Editing a minibinder against a bacterial DUF3991 domain-containing protein

The target was a bacterial DUF3991 domain-containing protein.

Target sequence: MEIAKETDLPDLLESLGYQVRRVGSYHTTKEMDSLRIKNRRTWFRYSEGVGGDAITFLQRFCGKSFPEAVEYLLDYHGWARDSPAPQKSVPSKGQDRQKDEPPPPFALPLPNTDQRRVFAYLQKRGIAPQVIRGFIQAGLLYEDAEHHNCVFVGRNRSGTPVFASKRGTYDRSGPGFKGDVTGSDKNTAFRLPCRPELNAVLVFEAPIDLMSYCTLHRQVTSNAVALCGLHEGALDTYLRENPQLRHIVLCLDADEPGQSAVERLRAKYEAAGYMVQSRTPPCGKDWNEYLQQRGPIRERGDLRQTVTR

Starting binder sequence: RSRFEGLSRKELLDLGSFLFAFYQDPDDDDGIDFVELDDRSLIRFISERFSDRQVDEYFRRNRRRR

Predicted structure:
């Protein structure tokens, strides 16, 4: 595809929130230190033995289908004819100072004094107000002060923040900003505190999918993890911490990467003695898209309990 | 119905957790947190929502895992 050949990968990755650095004749990112970008046009991740171009990067790491990746790049280059708000993002300072400094320890972004932008954004995505309030009150979600991003907070067993995933609050055609806070523990990711009475766990790709599921069901009486990707490290940690869990419901996206992951994870956890089921959204690519297609009739303020305390 | 009479509170919640995780219909959702129901209400709630076959599946699997 010609648009992929025209796309500068270091610049694209910086626009997606990656911290791009040079390593010899290649570029890499702090978030994926096994990634190598060659000639600014192709990438390879040697820890996984896979590579590609801008389209495959968006498909593999940003969760886009092929048409969605192409549409994103068309908008990115300004080749599309519709007129979304121009992407005038402040130029990122992806250029390193060539200092060989250790990354800063994990720290949550500074919270905003209110949550108005995040609340409006998630409501526009169809999330019930009671679900939004519940996640905020539980300390799982807030608005950052600097960029007004959604910050989804991953807490370890003790309740200590060890992971944070950021999502931009601008609703434009194509994907908004996403990225993890530097130093995040990806083997915790985003999860609900375990309810020890419950022997099952639902597994989602993203926090917004988990919140969408909570909106669709009025009351979700189960444990839940959002992997914030497709690697199962956070589920492994959650299962190890909670040995009463015996049942796994894989609620990953309906797209090819999500369903490939379902096949792999089912085989892994069934071999480990878990009972595994999958549950894909009945329509749409993910649970948030499905929620938006269903409409909000059942989500009107009647929810008694959205997230356990 | 008699299959529920020997179950402790903990076992009833374990059954409920299995059934809701595997068989809950998103289109048929009352918004009730079953963990908060007393035992009698929980038994009734399960009996009204899930088939005998689904309940039997739980007992088959948990007998093997004891």
């Amino acid at each position: 595809m010609e648009i992929a050949k025209e796309t500068d990968l270091p610049d694209l990755l910086e626009s997606l929130g990656y911290q791009v650095r040079r390593v010899g004749s290649y570029h890499t990112t702090k978030e994926m230190d096994s990634l190598r970008i060659k000639n600014r046009r192709t990438w390879f991740r040697y820890s996984e033995g896979v590579g590609g171009d801008a389209i495959t990067f968006l498909q593999r790491f940003c969760g886009k289908s092929f048409p969605e990746a192409v549409e994103y790049l068309l908008d990115y280059h300004g080749w599309a004819r519709d007129s979304p708000a121009p992407q005038k993002s402040v130029p990122s300072k992806g250029q390193d100072r060539q200092k060989d400094e250790p990354p800063p320890p994990f720290a949550l972004p500074l919270p905003n004094t209110d949550q108005r932008r995040v609340f409006a954004y998630l409501q526009k995505r169809g999330i019930a107000p009671q679900v939004i309030r519940g996640f905020i009150q539980a300390g799982l979600l807030y608005e950052d002060a600097e960029h007004h991003n959604c910050v989804f907070v991953g807490r370890n067993r003790s309740g200590t923040p060890v992971f944070a995933s950021k999502r931009g609050t601008y609703d434009r055609s194509g994907p908004g900003f996403k990225g993890d806070v530097t130093g995040s523990d990806k083997n915790t990711a985003f999860r609900l505190p375990c309810r020890p009475e419950l022997n099952a766990v639902l597994v989602f790709e993203a926090p917004i999918d988990l919140m969408s599921y909570c909106t669709l069901h009025r009351q979700v009486t189960s444990n839940a993890v959002a992997l914030c990707g497709l690697h199962e490290g956070a589920l492994d940690t959650y299962l190890r911490e909670n040995p009463q869990l015996r049942h796994i419901v894989l609620c990953l996206d309906a797209d090819e990467p999500g369903q490939s992951a379902v096949e792999r994870l089912r085989a892994k956890y069934e071999a480990a003695g878990y009972m595994v089921q999958s549950r894909t959204p009945p329509c749409g690519k993910d649970w948030n898209e499905y929620l938006q297609q269903r409409g909000p009739i059942r989500e009107r303020g009647d929810l008694r309990q959205t997230v356990t305390r | 119905r008699s299959r529920f009479e020997g179950l402790s509170r903990k076992e009833l919640l374990d059954l409920g957790s299995f059934l809701f995780a595997f068989y809950q219909d998103p289109d048929d959702d009352d918004g009730i947190d079953f963990v908060e129901l007393d035992d009698r209400s929980l038994i009734r709630f399960i009996s009204e929502r899930f088939s005998d076959r689904q309940v039997d599946e739980y007992f088959r699997r948990n007998r093997r895992r004891r």

All structures and effects on binding were computed rather than measured, and may be mistaken.

The first mutant combined Glu36Ser and Arg61Leu in the binder, and predicted affinity decreased. Loop position 36 made no lasting contact either way, and in helix 3 Leu61 lay against target Met275 as the arginine had. Elsewhere, the binder's backbone lost a hydrogen bond from Asp14 to target Asn199 and gained one from Gln24 to target Arg279, leaving no clear explanation. The starting design remained the template, the best design so far.

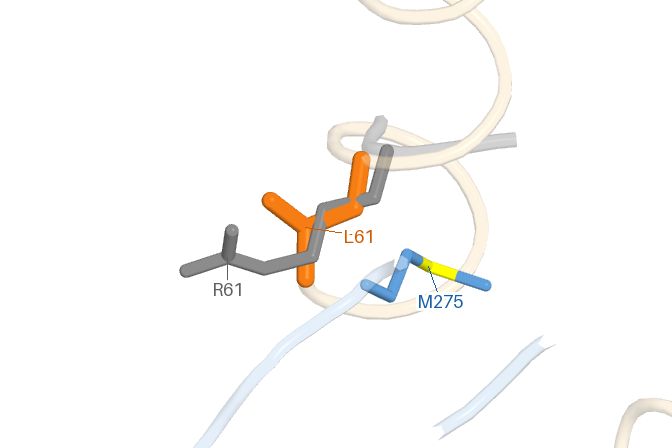
Arg61Leu beside target Met275, with the old binder overlaid on the new pose (old side chain gray, new orange, target residues blue). In every panel, a dashed line is a polar contact in that particular model; the text goes by what most predictions agree on, which may be fewer bonds.

Asp29Pro with Phe45Leu left predicted affinity essentially unchanged. In the binder's loop, Asp29 had rested on target His217 and hydrogen-bonded to the Arg218 backbone, whereas proline only grazed target Arg218 and Arg300. Position 45, in helix 2, stayed out of the interface. The template was kept.

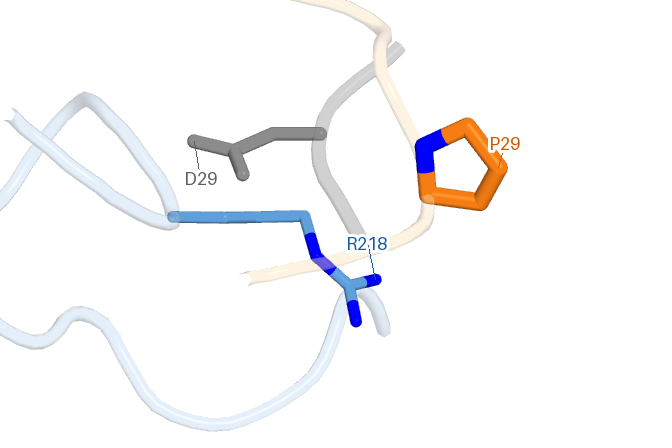
Asp29Pro near target Arg218, with the old binder overlaid on the new pose.

Arg53Glu and Arg61Asn, both in helix 3, were expected to enhance affinity, and this mutant became the template. The contacts did not show why: position 53 had no steady partner, and Asn61 still met target Met275. Shedding positive charge may have suited this arginine-rich face of the target.

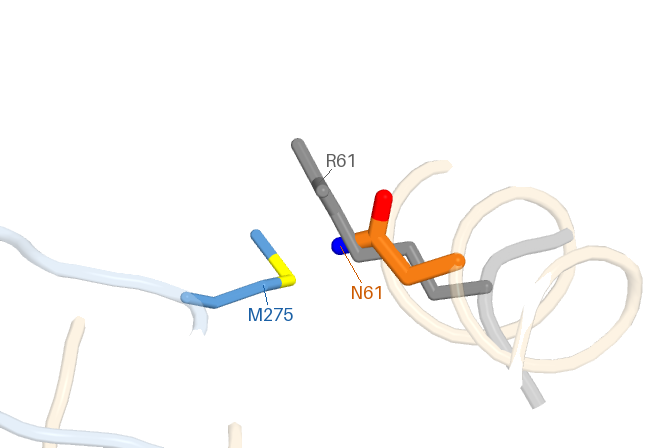
Arg61Asn beside target Met275.

The loop edits Asp28Val and Asp29Lys were predicted to impair binding and were dropped. Val28 brushed target His217, where the aspartate had been free. Lys29 gave up target His217 and Arg218 for a hydrogen bond to the Thr215 backbone, packing against Leu216 and Ile297, and a salt bridge with Glu299. The binder shifted and its Leu13 left target Glu197, so the new contacts may have come at the expense of the overall fit.

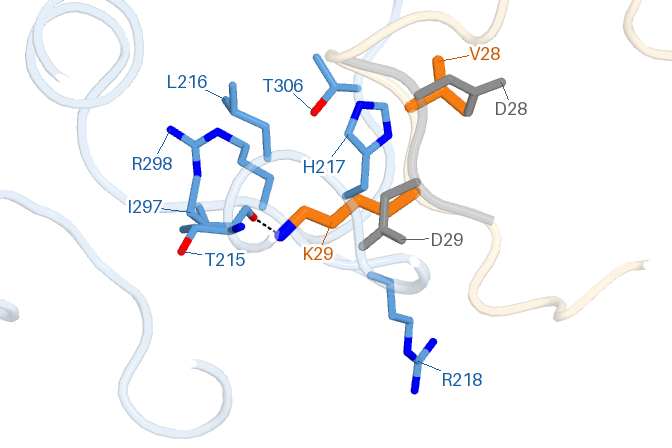
Asp29Lys and Asp28Val with target Thr215, Leu216, His217, Arg218 and Ile297.

With Ala21Leu and Arg65Lys, predicted affinity decreased sharply, and the template stood. The mutant could not be placed reliably on the target. In helix 1, Ala21 had bonded through its backbone to target Arg279, while Arg65 in helix 3 had lain against target Arg246. Lysine preserved that charge, so crowding by leucine seemed the likelier cause, though neither edit was tested alone.

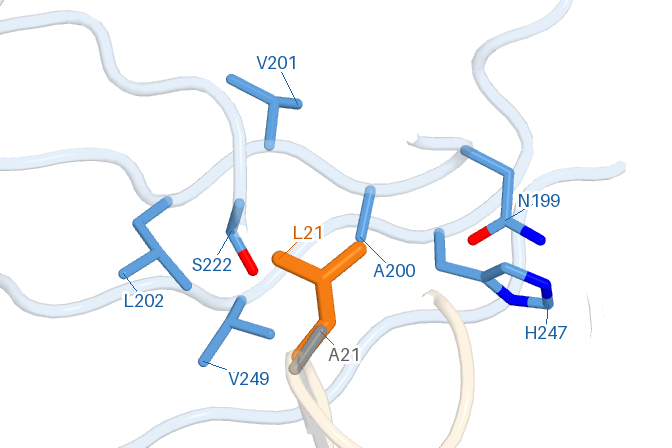
Ala21Leu overlaid on the earlier pose, among target Ala200, Leu202, His247 and Val249.

Phe18Ala plus Arg65Asn made little difference to predicted affinity and was not adopted. Helix 1's Phe18 had touched target His247 and Met275; alanine retained His247 and added a backbone hydrogen bond to target Asn199. Asn65 removed a positive charge beside target Arg246, but binder Asp14 lost its salt bridge to that arginine and its side-chain bond to Asn199. Gains and losses perhaps cancelled.

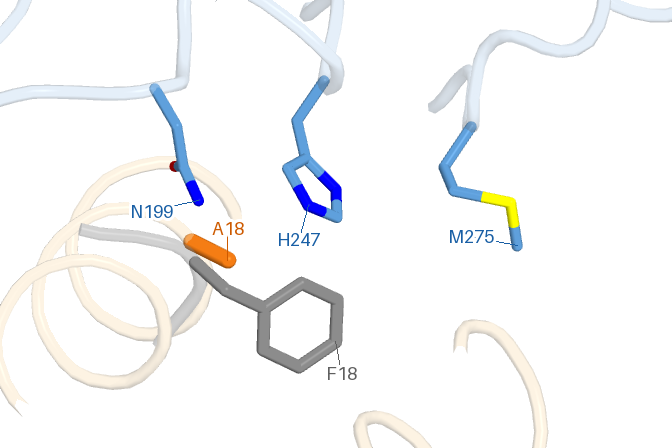
Phe18Ala with target Asn199, His247 and Met275.

Arg44Glu in helix 2 and Gln54Asp in helix 3 were expected to reduce affinity, so the template stayed. Neither position engaged the target before or after, yet the pose moved. Binder Glu57 reached target Met275, while the loop lost Gln24's contact with target His217 and Asp27's salt bridge to target Arg294. Extra negative charge was apparently no general benefit.

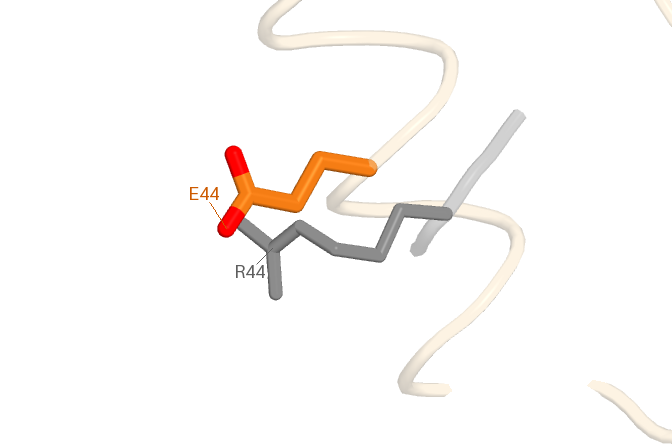
Arg44Glu, with no target residue close enough to draw.

Next came Asp14Arg with Asp28Gln, which was predicted to impair binding severely and was discarded. From helix 1, Asp14 had hydrogen-bonded to target Asn199 and paired with Arg246. The mutant adopted a different pose, with Arg14 against target Gly49 and bonded to the Tyr46 backbone; position 28 still had no partner. Reversing the charge beside Arg246 plausibly disfavored the original site.

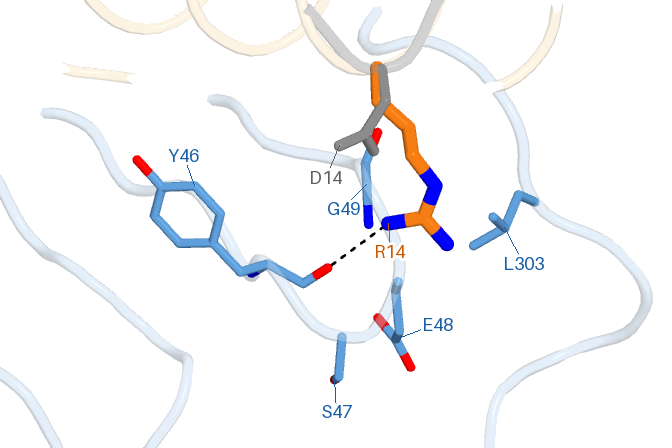
Asp14Arg near target Tyr46 and Gly49, with the old binder overlaid on the new pose.

Asp14Asn and Phe34Leu brought a large decrease in predicted affinity and were also left behind. No dependable pose emerged. Asparagine could still form hydrogen bonds but lacked the charge to pair with target Arg246, and leucine removed the loop's aromatic ring from target Leu198 and Thr221. Either loss could have been responsible.

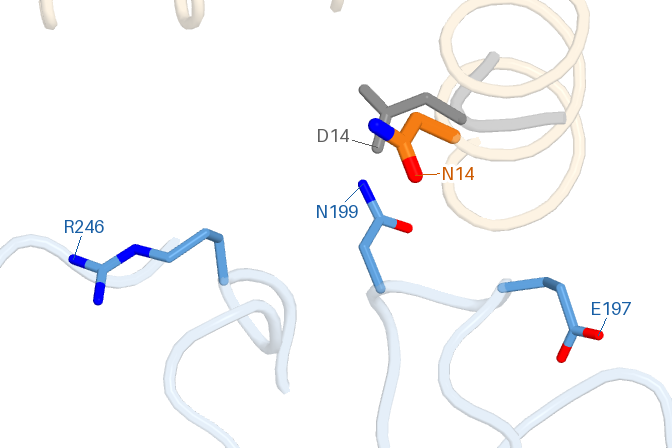
Asp14Asn with target Glu197, Asn199 and Arg246.

With Asp28Gly and Tyr58Trp, predicted affinity increased, and both edits entered the template. Position 28 remained free, and the helix 3 ring at 58 merely traded a glancing contact with target Arg246 for one with His247. Helix 1 resettled: Asp14 gained a hydrogen bond to target His247 and Phe22 reached target Val276, while Leu13, Ser17 and Phe22 lost contacts with target Glu197, Leu198 and Arg279, respectively. The benefit was probably indirect, through a more flexible loop or the larger ring.

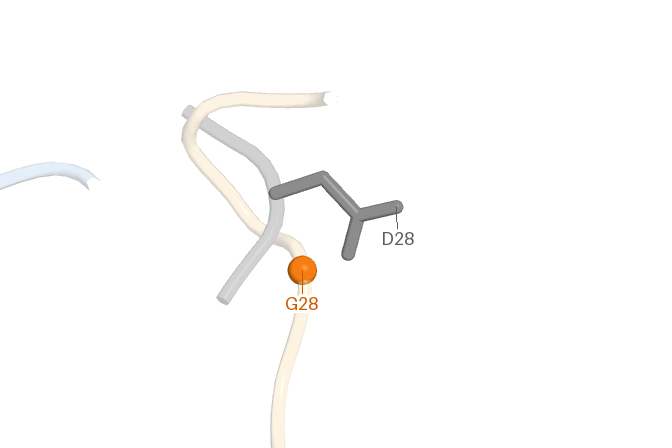
Asp28Gly, with no target residue near enough to show.

Asp14Trp with Arg63Leu was expected to reduce affinity greatly, and the template was retained. The mutant had no convincing placement. Arg63 in helix 3 had made no stable contact, so suspicion fell on the bulky tryptophan, which was unlikely to reproduce Asp14's hydrogen bonds to target Asn199 and His247.

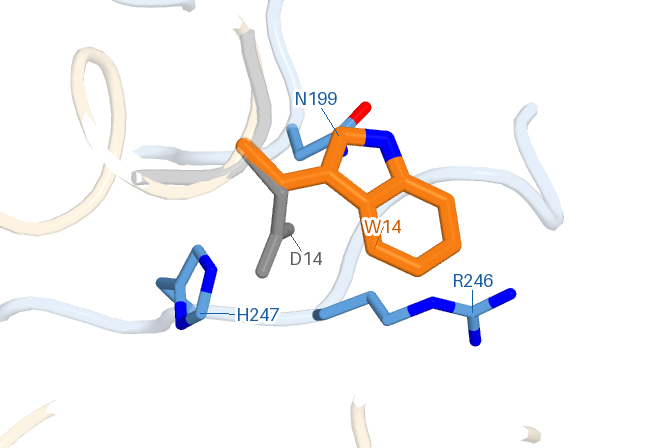
Asp14Trp overlaid on the earlier pose, beside target Asn199, Arg246 and His247.

Phe22Thr and Arg65Met were predicted to improve binding and were carried into the template. Phe22 had spread across target His247, Val249, Met275, Val276 and Gln277. Threonine kept only Gln277 but restored the backbone hydrogen bond to target Arg279, and binder Phe18 and Glu57 now reached Gln277 too. Met65 exchanged arginine's contacts with target Gly273 and Met275 for uncharged packing against Arg246. The smaller residue at 22 may have let the helices settle closer, although either edit could have supplied the gain.

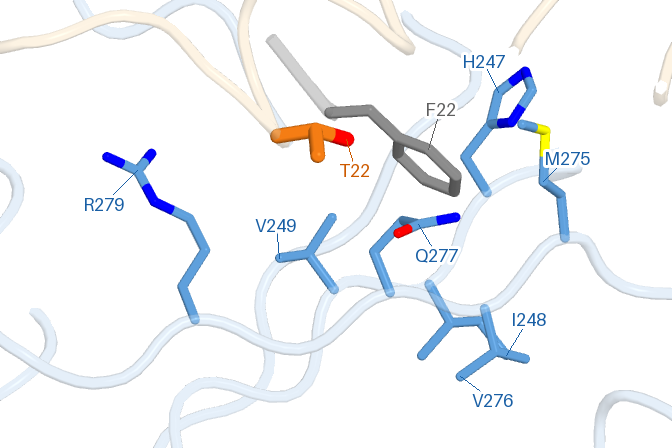
Phe22Thr with target His247, Val249, Met275, Gln277 and Arg279.

For Gln24Arg with Gly28Asp, predicted affinity decreased steeply, and neither edit was kept. The binder's position became uncertain. Gly28 had been free, while Gln24, in the same loop, had bonded through its backbone to target Arg279. An arginine there might have been repelled by target Arg279 and Arg294.

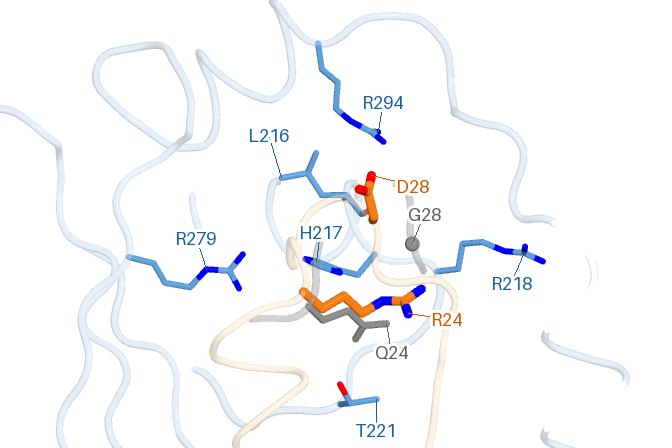
Gln24Arg and Gly28Asp overlaid on the earlier pose, with target His217, Arg279 and Arg294.

Pairing Gln24Arg with Asp29Pro was predicted to impair binding heavily, leaving the template as it was. Again there was no trustworthy pose. Proline could not supply Asp29's hydrogen bonds to target His217 and the Arg218 backbone, but it had been tolerated in an earlier mutant, making Arg24 the stronger suspect.

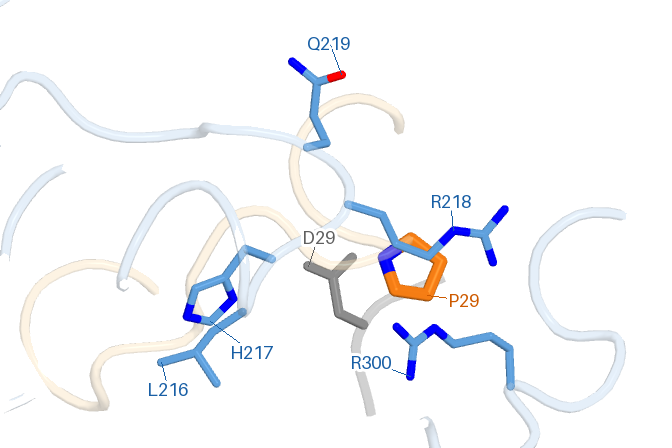
Asp29Pro overlaid on the earlier pose, near target His217, Arg218 and Gln219.

Thr22Ala with Gly28Asp was expected to leave affinity about the same, and the template was unchanged. Ala22 still touched target Gln277 but lost the backbone bond to Arg279, while Asp28 formed a possibly compensating salt bridge with target Arg304. This tolerance of Asp28 further implicated Gln24Arg in the preceding losses.

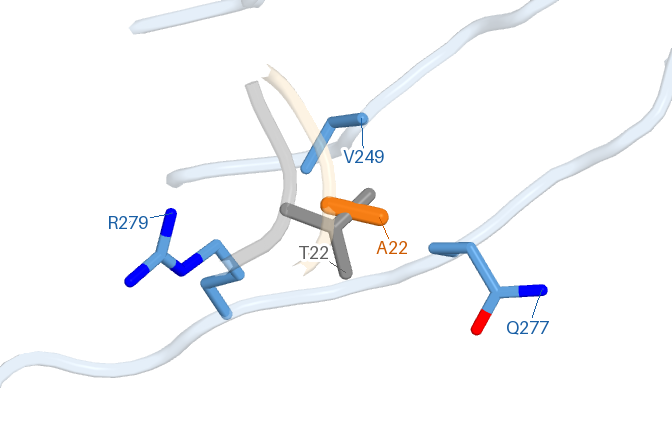
Thr22Ala with target Val249, Gln277 and Arg279.

The best design overall therefore carried Phe22Thr, Asp28Gly, Arg53Glu, Tyr58Trp, Arg61Asn and Arg65Met. Its predicted binding was far better than that of the starting design, and its interface was modelled with confidence.

Final binder sequence: RSRFEGLSRKELLDLGSFLFATYQDPDGDDGIDFVELDDRSLIRFISERFSDEQVDEWFRNNRRMR

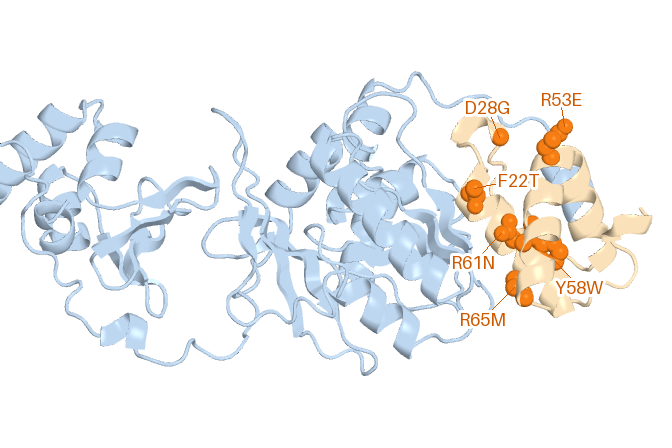
The whole final complex, with the target pale blue, the binder pale orange and side chains that differ from the start as orange spheres.

The predictions favored a binder anchored by helix 1 and the following loop. In the helix, that meant aspartate at 14 for target Asn199 and His247, serine at 17 for Asn199, and small residues at 21 and 22, whose backbones joined that of Gln24 in bonding to target Arg279. Phe18 covered target His247, Met275 and Gln277 but appeared replaceable. In the loop, Asp27 and Asp33 paired with target Arg294 and Arg195, and nonpolar Pro26, Ile32, Phe34 and Val35 provided packing, although of these only Phe34 was ever edited. Helix 3 added Glu57 against target Gln277 and neutral residues at 61 and 65 against target Met275 and Arg246.

Because the edits came in pairs, each preference remained an inference. Within that limit, the predictions argued against replacing binder Asp14, enlarging Ala21, putting positive charge at 24 or 29, and possibly removing the ring at 34. They favored acidic side chains placed opposite specific partners over negative charge added indiscriminately.